# Side-chain swaps in a minibinder for aspartate 1-decarboxylase

The target, bacterial aspartate 1-decarboxylase: MLRTMCKSKIRGAVITATMLHYEGSIGIDRKIMAAADMLPWERVQVVNLSNGARLETYVIEEKAGSGIISLKGPAARLGQVGDEVIIISYVAVCEEEAHKLQPKVVRLKAKNKLE

The starting 87-residue binder: NEFEGELLYNYSLYLGAADLLKEGNEEKAKKVYEEVKENVKETFAGIPTQKLKEEVIAAVKKDIEEDPDYDPKQAKKFLELLKKLGQ

Folding the sequences together gives this model.
């Protein structure tokens, strides 16, 4: 039996830009992606603490160390600059591995800097 | 470097403020524009020489222009703001 488990999540993330007329995705600072074990094009869930919206999209890299987190394309309708979001990635694992899995939690402080 | 990252963060906010204006949220956009100005001034206050300020601005310009989502209009406005505040 496979279980879909939280693999990693990013907490304390603040949206820095929205770009409605760009190709749809969530842009994330490459250093934050690395800390959260997220790859370019990886499917993520974005949960918006400011308005309760939930969406699924894929990740695109932004400049490392910039702290940029941007909603592009249709995702831009589900948030705005200053919104706090949680970004969650999942993995499908077997029952045995699921019991051993420890989700990686990345916490951001002011200006989306790694804690 | 750290200064480059700080300025790129504020470019992202600058783009977000422009988007807020397009959506008719002028009050929130104004607050974000003021935050950007304050942050940029603070970043430049931490840079010891005019030569280094100019080098950081040039690095930021290169990064912005190489971005696949390059926005020439907003980039020009932001870079002009950097040059003004970095004097």
């Amino acid at each position: 039996m496979l279980r879909t488990m939280c693999k990693s999540k990013i907490r304390g993330a603040v949206i820095t830009a929205t770009m409605l007329h760009y190709e749809g995705s969530i842009g994330i600072d490459r250093k934050i992606m690395a800390a959260a074990d997220m790859l370019p094009w990886e499917r993520v869930q974005v949960v918006n603490l400011s308005n309760g919206a939930r969406l699924e999209t894929y990740v695109i890299e932004e400049k490392a160390g910039s702290g940029i987190i941007s909603l592009k394309g249709p995702a831009a309708r589900l948030g705005q600059v200053g919104d706090e979001v949680i970004i969650i990635s999942y993995v499908a694992v077997c029952e045995e591995e699921a019991h051993k899995l420890q989700p990686k939690v990345v916490r951001l402080k002011a200006k989306n800097k790694l804690e | 470097n750290e200064f480059e990252g700080e300025l790129l963060y504020n470019y992202s906010l600058y783009l977000g403020a422009a988007d807020l204006l397009k959506e008719g949220n002028e009050e929130k956009a104004k607050k974000v524009y003021e935050e950007v100005k304050e942050n940029v001034k603070e970043t430049f206050a931490g840079i010891p020489t005019q030569k280094l300020k100019e080098e950081v601005i040039a690095a930021v310009k290169k990064d912005i222009e190489e971005d696949p989502d390059y926005d020439p209009k907003q980039a020009k406005k932001f870079l002009e703001l950097l040059k003004k505040l970095g004097q």

The site centres on target residues Thr16 to Met19, flanked by the Lys63 to Ile68 loop, Gln80 and Val81. The target's Tyr22, Glu62, Lys72 and Lys111 also take part. The binder lays its first helix across this surface, supported by two other helices and a loop.

All structures and binding outcomes here are computed, not measured. Each design is made from, and compared with, the template: the best design so far.

## E6K, L13D and L20I

Problem. In the first helix, binder Leu13 rests on target Thr16, while Glu6 grazes target Lys113 and Leu20 grazes target Gln80 and Val81. Is binding gained or reduced with E6K, L13D and L20I?

Solution. Predicted binding is greatly reduced, and no reliable pose emerges. Partly burying a charge at position 13 may be costly, but the swaps cannot be judged separately.

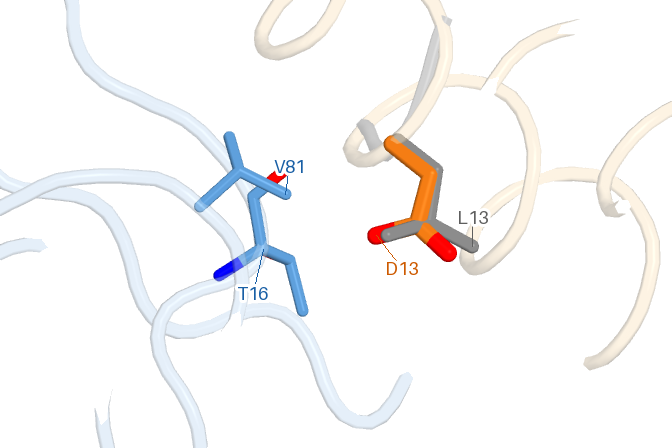
L13D laid onto the template's pose, with the old side chain gray, the new one orange, and target Thr16 and Val81 blue. In every panel, a dashed line is a polar contact in that particular model; the description keeps to bonds found in a majority of the models.

## K31R

Problem. Binder Lys31, in the second helix, has no lasting target contact. Does K31R strengthen the binder's hold?

Solution. No, predicted binding stays roughly where it was, and the template stands. Arginine keeps the charge and likewise makes no stable contact.

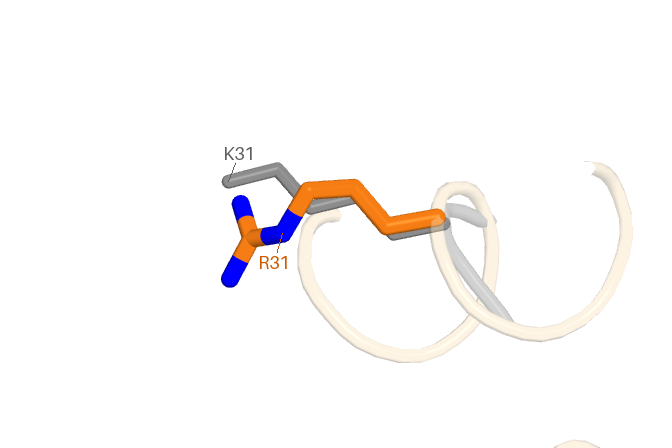
K31R, with no target residue near enough to draw.

## D69E

Problem. Binder loop residue Asp69 touches target Tyr22 and forms a salt bridge with Lys72, but lies near the target's negative Glu62. How would D69E change engagement?

Solution. It weakens modelled engagement, leaving the pose uncertain. A longer acid may fit poorly between these opposing charges.

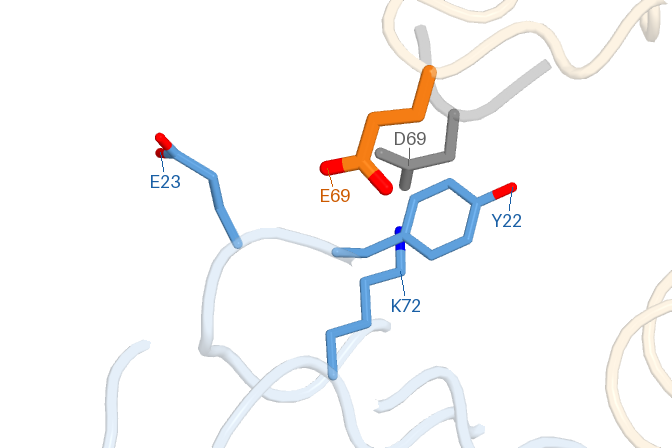
D69E beside target Tyr22, Glu23 and Lys72.

## Y9E, L20Y and N25S

Problem. Binder Tyr9, in the first helix, lies against target Thr16, Gly67 and Lys111. Binder Leu20 skims target Gln80 and Val81, and loop residue Asn25 skims that same Gln80. Does the binder attach better after Y9E, L20Y and N25S?

Solution. No, it is predicted to attach far less well, with no dependable pose. Trading a packed ring for a charge is a plausible cause, though the other swaps may contribute.

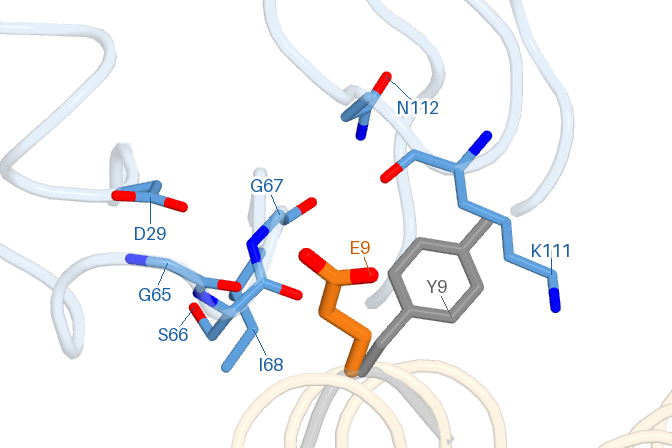
Y9E laid onto the template's pose, near target Ser66, Gly67, Ile68 and Lys111.

## Y33R, V56T and D69S

Problem. Binder Tyr33 and Val56, in the second and third helices, lack stable target contacts. Binder Asp69 sits among target Tyr22, Glu62 and Lys72. Should the combination Y33R, V56T and D69S be avoided?

Solution. No, it boosts predicted binding, and all three swaps enter the template. Ser69 still touches Tyr22, losing both the salt bridge and the repulsion from Glu62. Arg33 and Thr56 make no lasting contacts. Relief of repulsion may explain the gain, but D69S is not tested alone.

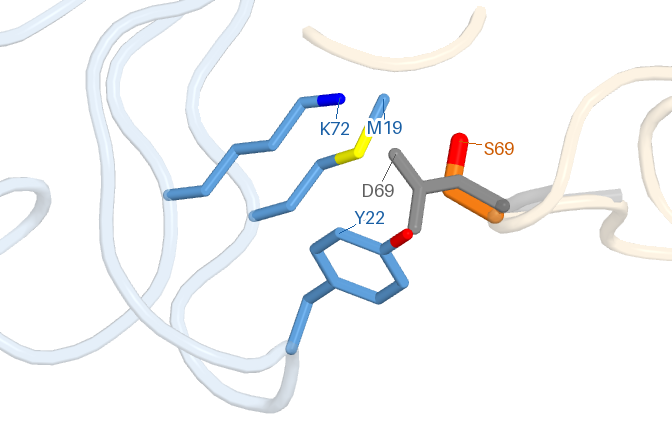
D69S with target Met19, Tyr22 and Lys72.

## S69L

Problem. Binder Ser69 now rests against target Tyr22. Is binding gained or reduced with S69L?

Solution. Computed binding is reduced, so serine stays. Leucine reaches target Met19 as well as Tyr22, so extra contact is no guarantee of improvement. A small polar residue perhaps suits this charged neighbourhood better.

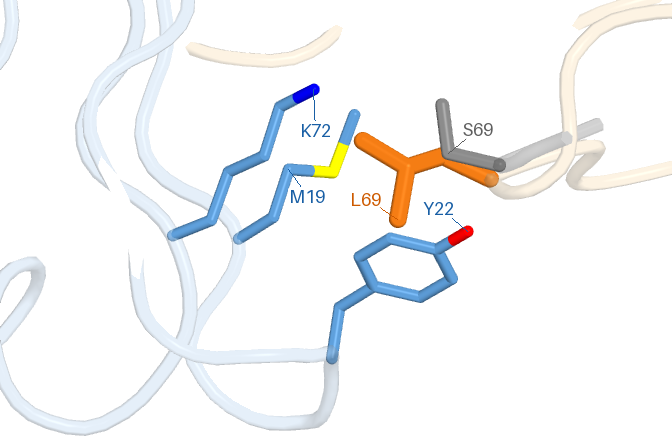
S69L with target Met19, Tyr22 and Lys72.

## Y9Q

Problem. Binder Tyr9 spans target Thr16, Gly67 and Lys111. Does Y9Q strengthen the binder's hold?

Solution. No, predicted binding gets weaker. Glutamine keeps Thr16 and hydrogen-bonds to the backbone of target Ser66, but loses Gly67 and Lys111. Elsewhere, hydrogen bonds to target Thr18 and Val81 give way to others with target Leu20 and Tyr22. These apparently cannot make up for the ring's broad packing.

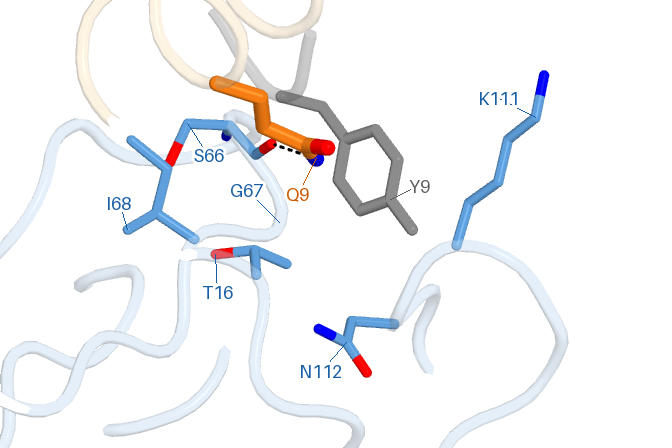
Y9Q among target Thr16, Ser66, Gly67 and Lys111.

## Y9T

Problem. The template retains Tyr9 against target Thr16, Gly67 and Lys111. How would Y9T change engagement?

Solution. It sharply weakens predicted engagement, and the binder cannot be placed reliably. Threonine is probably too short to span these residues, and its branched side chain is less suited to a helix.

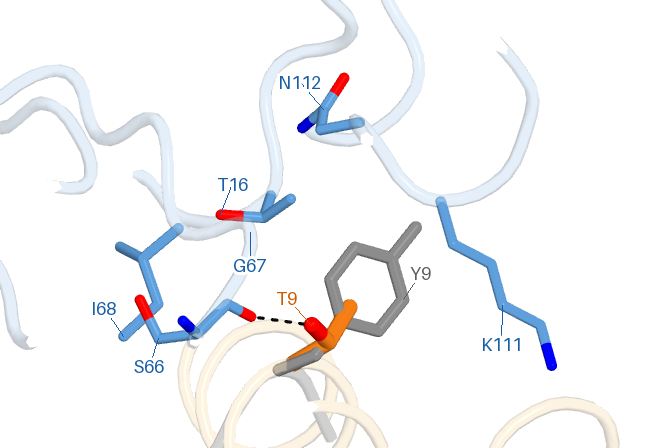
Y9T among target Thr16, Gly67 and Lys111.

## G16T

Problem. Binder Gly16, in the first helix, lightly brushes target Thr16, Ala17, Thr18 and Val81. Does the binder attach better after G16T?

Solution. No, it is expected to attach far less well, and no trustworthy pose appears. Glycine's lack of a side chain probably lets the helix approach the target strand closely.

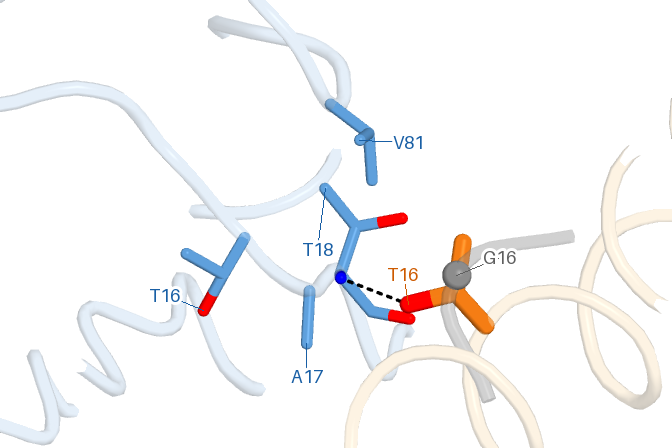
G16T facing target Thr16, Ala17, Thr18 and Val81.

## Y9W, S12W and G16M

Problem. Binder Ser12 hydrogen-bonds to target Thr16 and touches Ile68. On neighbouring helical turns, Tyr9 covers target Thr16, Gly67 and Lys111, and Gly16 skims target Thr16 to Thr18 and Val81. Should the combination Y9W, S12W and G16M be avoided?

Solution. Yes, predicted binding drops steeply, with no settled pose. Enlarging three residues on one face likely pushes the helix away, though no single swap can be blamed.

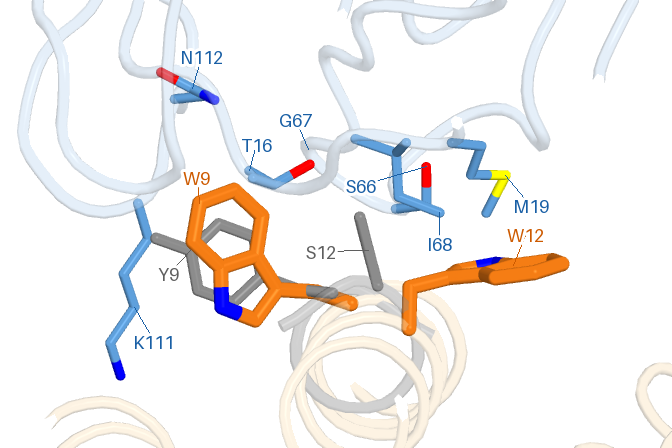
Y9W and S12W near target Thr16, Gly67, Ile68 and Lys111.

## L8Y

Problem. Binder Leu8, in the first helix, leans on target Lys63 and Ser66. Is binding gained or reduced with L8Y?

Solution. Modelled binding is reduced. Tyrosine keeps both contacts and adds target Ile68, while binder Ser69 gains a hydrogen bond to target Lys72. The contacts do not explain the loss.

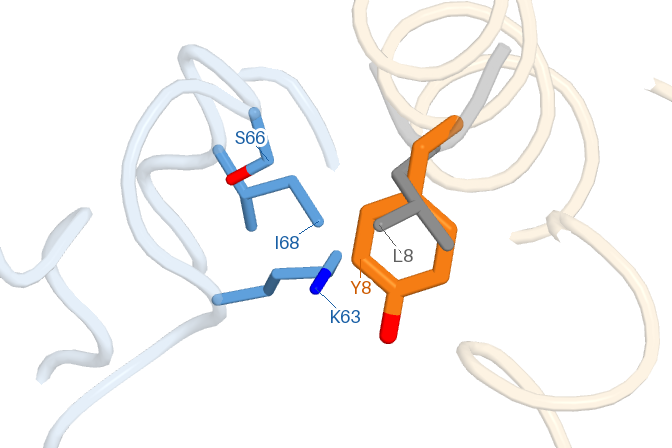
L8Y against target Lys63, Ser66 and Ile68.

## K62E

Problem. Binder Lys62, in the third helix, has no persistent partner on the target. Does K62E strengthen the binder's hold?

Solution. No, predicted binding stays about level, and the template keeps lysine. Glutamate also finds no partner, which probably explains why reversing the charge matters little.

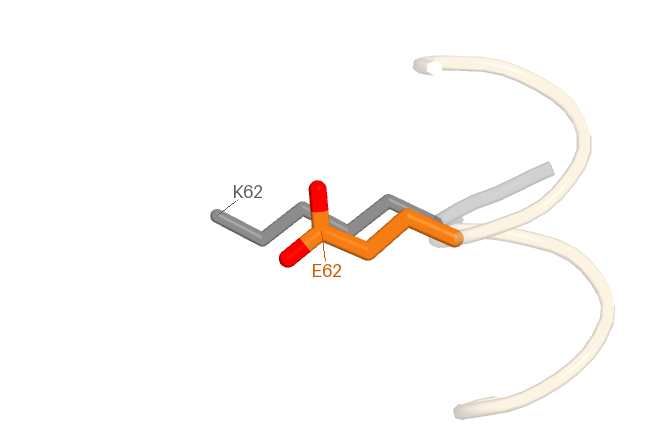
K62E, with no target residue close enough to show.

## L13Y

Problem. Binder Leu13 sits against target Thr16. How would L13Y change engagement?

Solution. It greatly weakens computed engagement, leaving no reliable pose. The space that accepts leucine may not accommodate a longer, rigid ring.

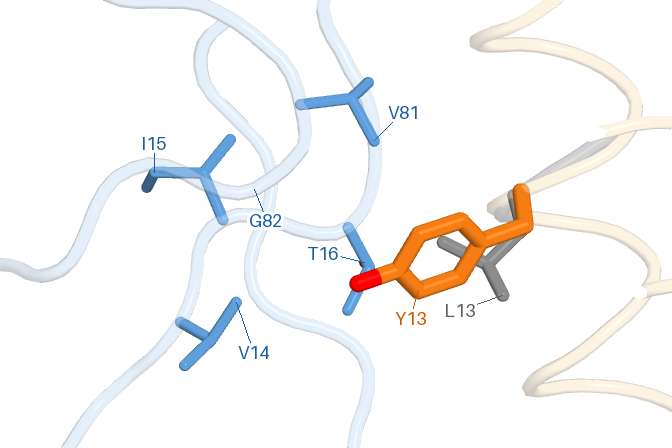
L13Y near target Ile15, Thr16 and Val81.

## S12H, L13G and E23F

Problem. Binder Ser12 hydrogen-bonds to target Thr16 and touches Ile68, and binder Leu13 also meets Thr16. Further along the helix, Glu23 grazes target Leu20 and Arg77. Does the binder attach better after S12H, L13G and E23F?

Solution. No, it is predicted to attach less well. His12 keeps Ile68 but lacks the hydrogen bond, Gly13 loses contact, and Phe23 settles against target Leu20 and Arg77. The pose shifts, gaining some contacts but losing packing with target Lys111 and hydrogen bonds to Thr18 and Val81. A looser grip on Thr16 may outweigh the gains, though the swaps' effects are entangled.

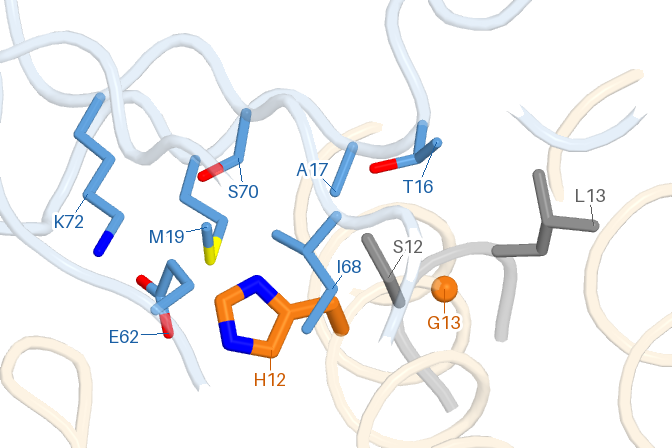
S12H and L13G near target Thr16, Ala17 and Ile68.

## G5D

Problem. Binder Gly5, early in the first helix, just reaches target Gly65 and Ser66. Should G5D be avoided?

Solution. Yes, predicted binding falls sharply, and the pose is unresolved. Aspartate probably crowds the target loop or strands a charge against it.

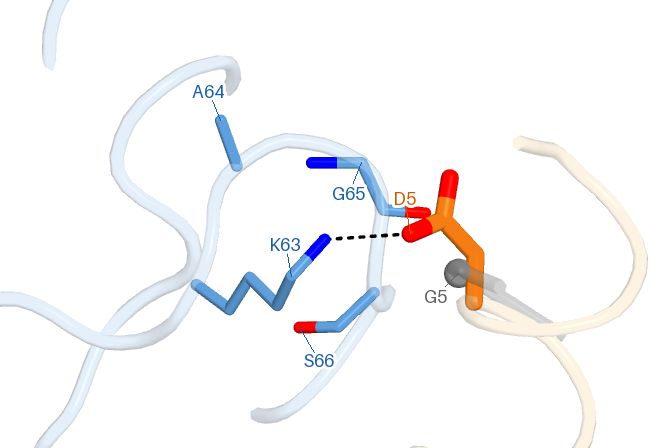
G5D beside target Lys63, Ala64, Gly65 and Ser66.

## D19T

Problem. Binder Asp19, in the first helix, hydrogen-bonds to target Thr18. Is binding gained or reduced with D19T?

Solution. Gained: predicted binding improves greatly, and this design becomes the template. Thr19 hydrogen-bonds to the backbone of Thr18. A neutral hydroxyl may satisfy the strand's backbone while shedding water more cheaply than a carboxylate.

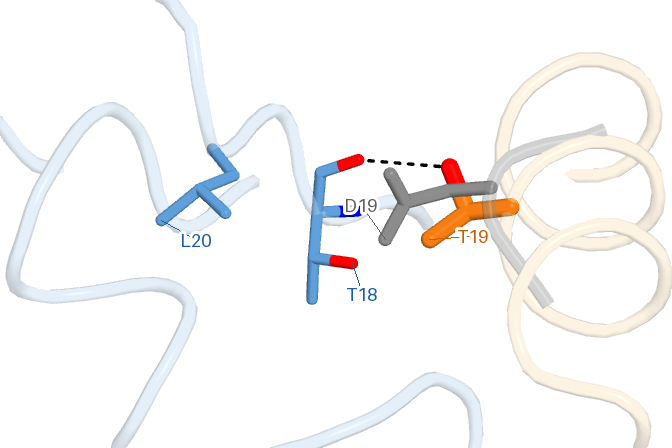
D19T with target Thr18 and Leu20.

## G16L

Problem. In the new template, binder Gly16 faintly contacts target Thr16, Ala17 and Val81. Does G16L strengthen the binder's hold?

Solution. No, modelled binding gets much weaker, with no convincing pose. Both polar threonine and hydrophobic leucine fare badly here, suggesting a lack of room.

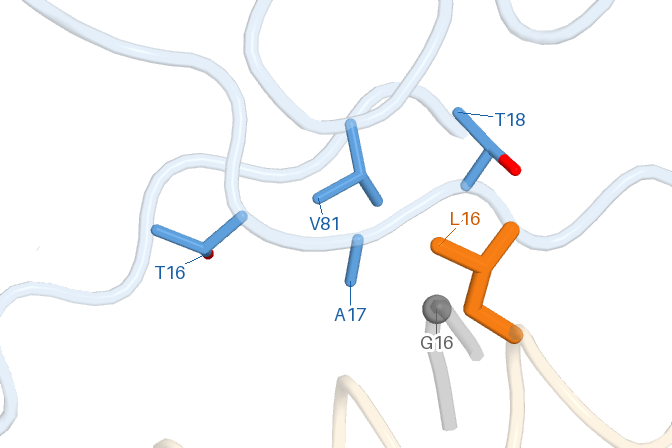
G16L facing target Thr16, Ala17, Thr18 and Val81.

## What the target wants

The best design carries D19T, Y33R, V56T and D69S: NEFEGELLYNYSLYLGAATLLKEGNEEKAKKVREEVKENVKETFAGIPTQKLKEETIAAVKKDIEEDPSYDPKQAKKFLELLKKLGQ

Its interface is modelled with confidence, and it is predicted to bind far better than the start.

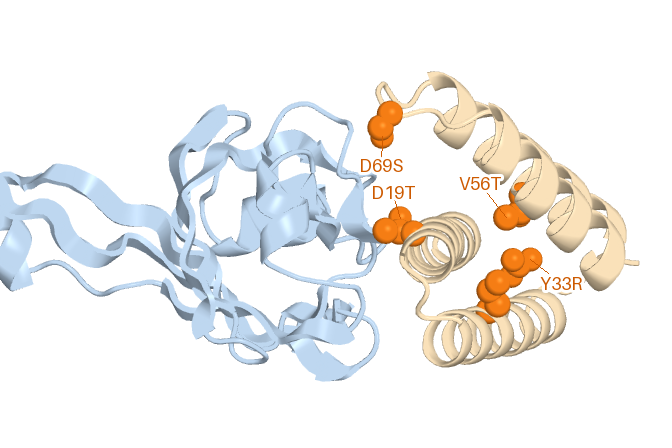
The final complex, with the target pale blue, the binder pale orange, and side chains that differ from the start as orange spheres.

The predictions favor a closely fitted first helix. It carries leucine at position 8 against target Lys63, tyrosine at 9 across target Thr16, Gly67 and Lys111, and a small hydrogen-bonding serine at 12 and leucine at 13 on target Thr16. Glycines at 5 and 16 seem to permit that close approach. The clearest gain comes from neutral threonine at 19, bonding to the backbone of target Thr18.

Around this helix, binder Lys28 hydrogen-bonds to target Gln80 and Val81, binder Glu42 pairs with target Lys111, and binder Asp63 touches target Lys63, although none is tested by a swap. Beside target Tyr22, a small uncharged residue appears preferable at binder position 69.

The predictions argue against adding side chains at binder positions 5 and 16, shrinking Tyr9, placing tyrosine at 8 or 13, and putting glutamate or leucine at 69. The swaps at 31 and 62, which lack stable target contacts, make little predicted difference.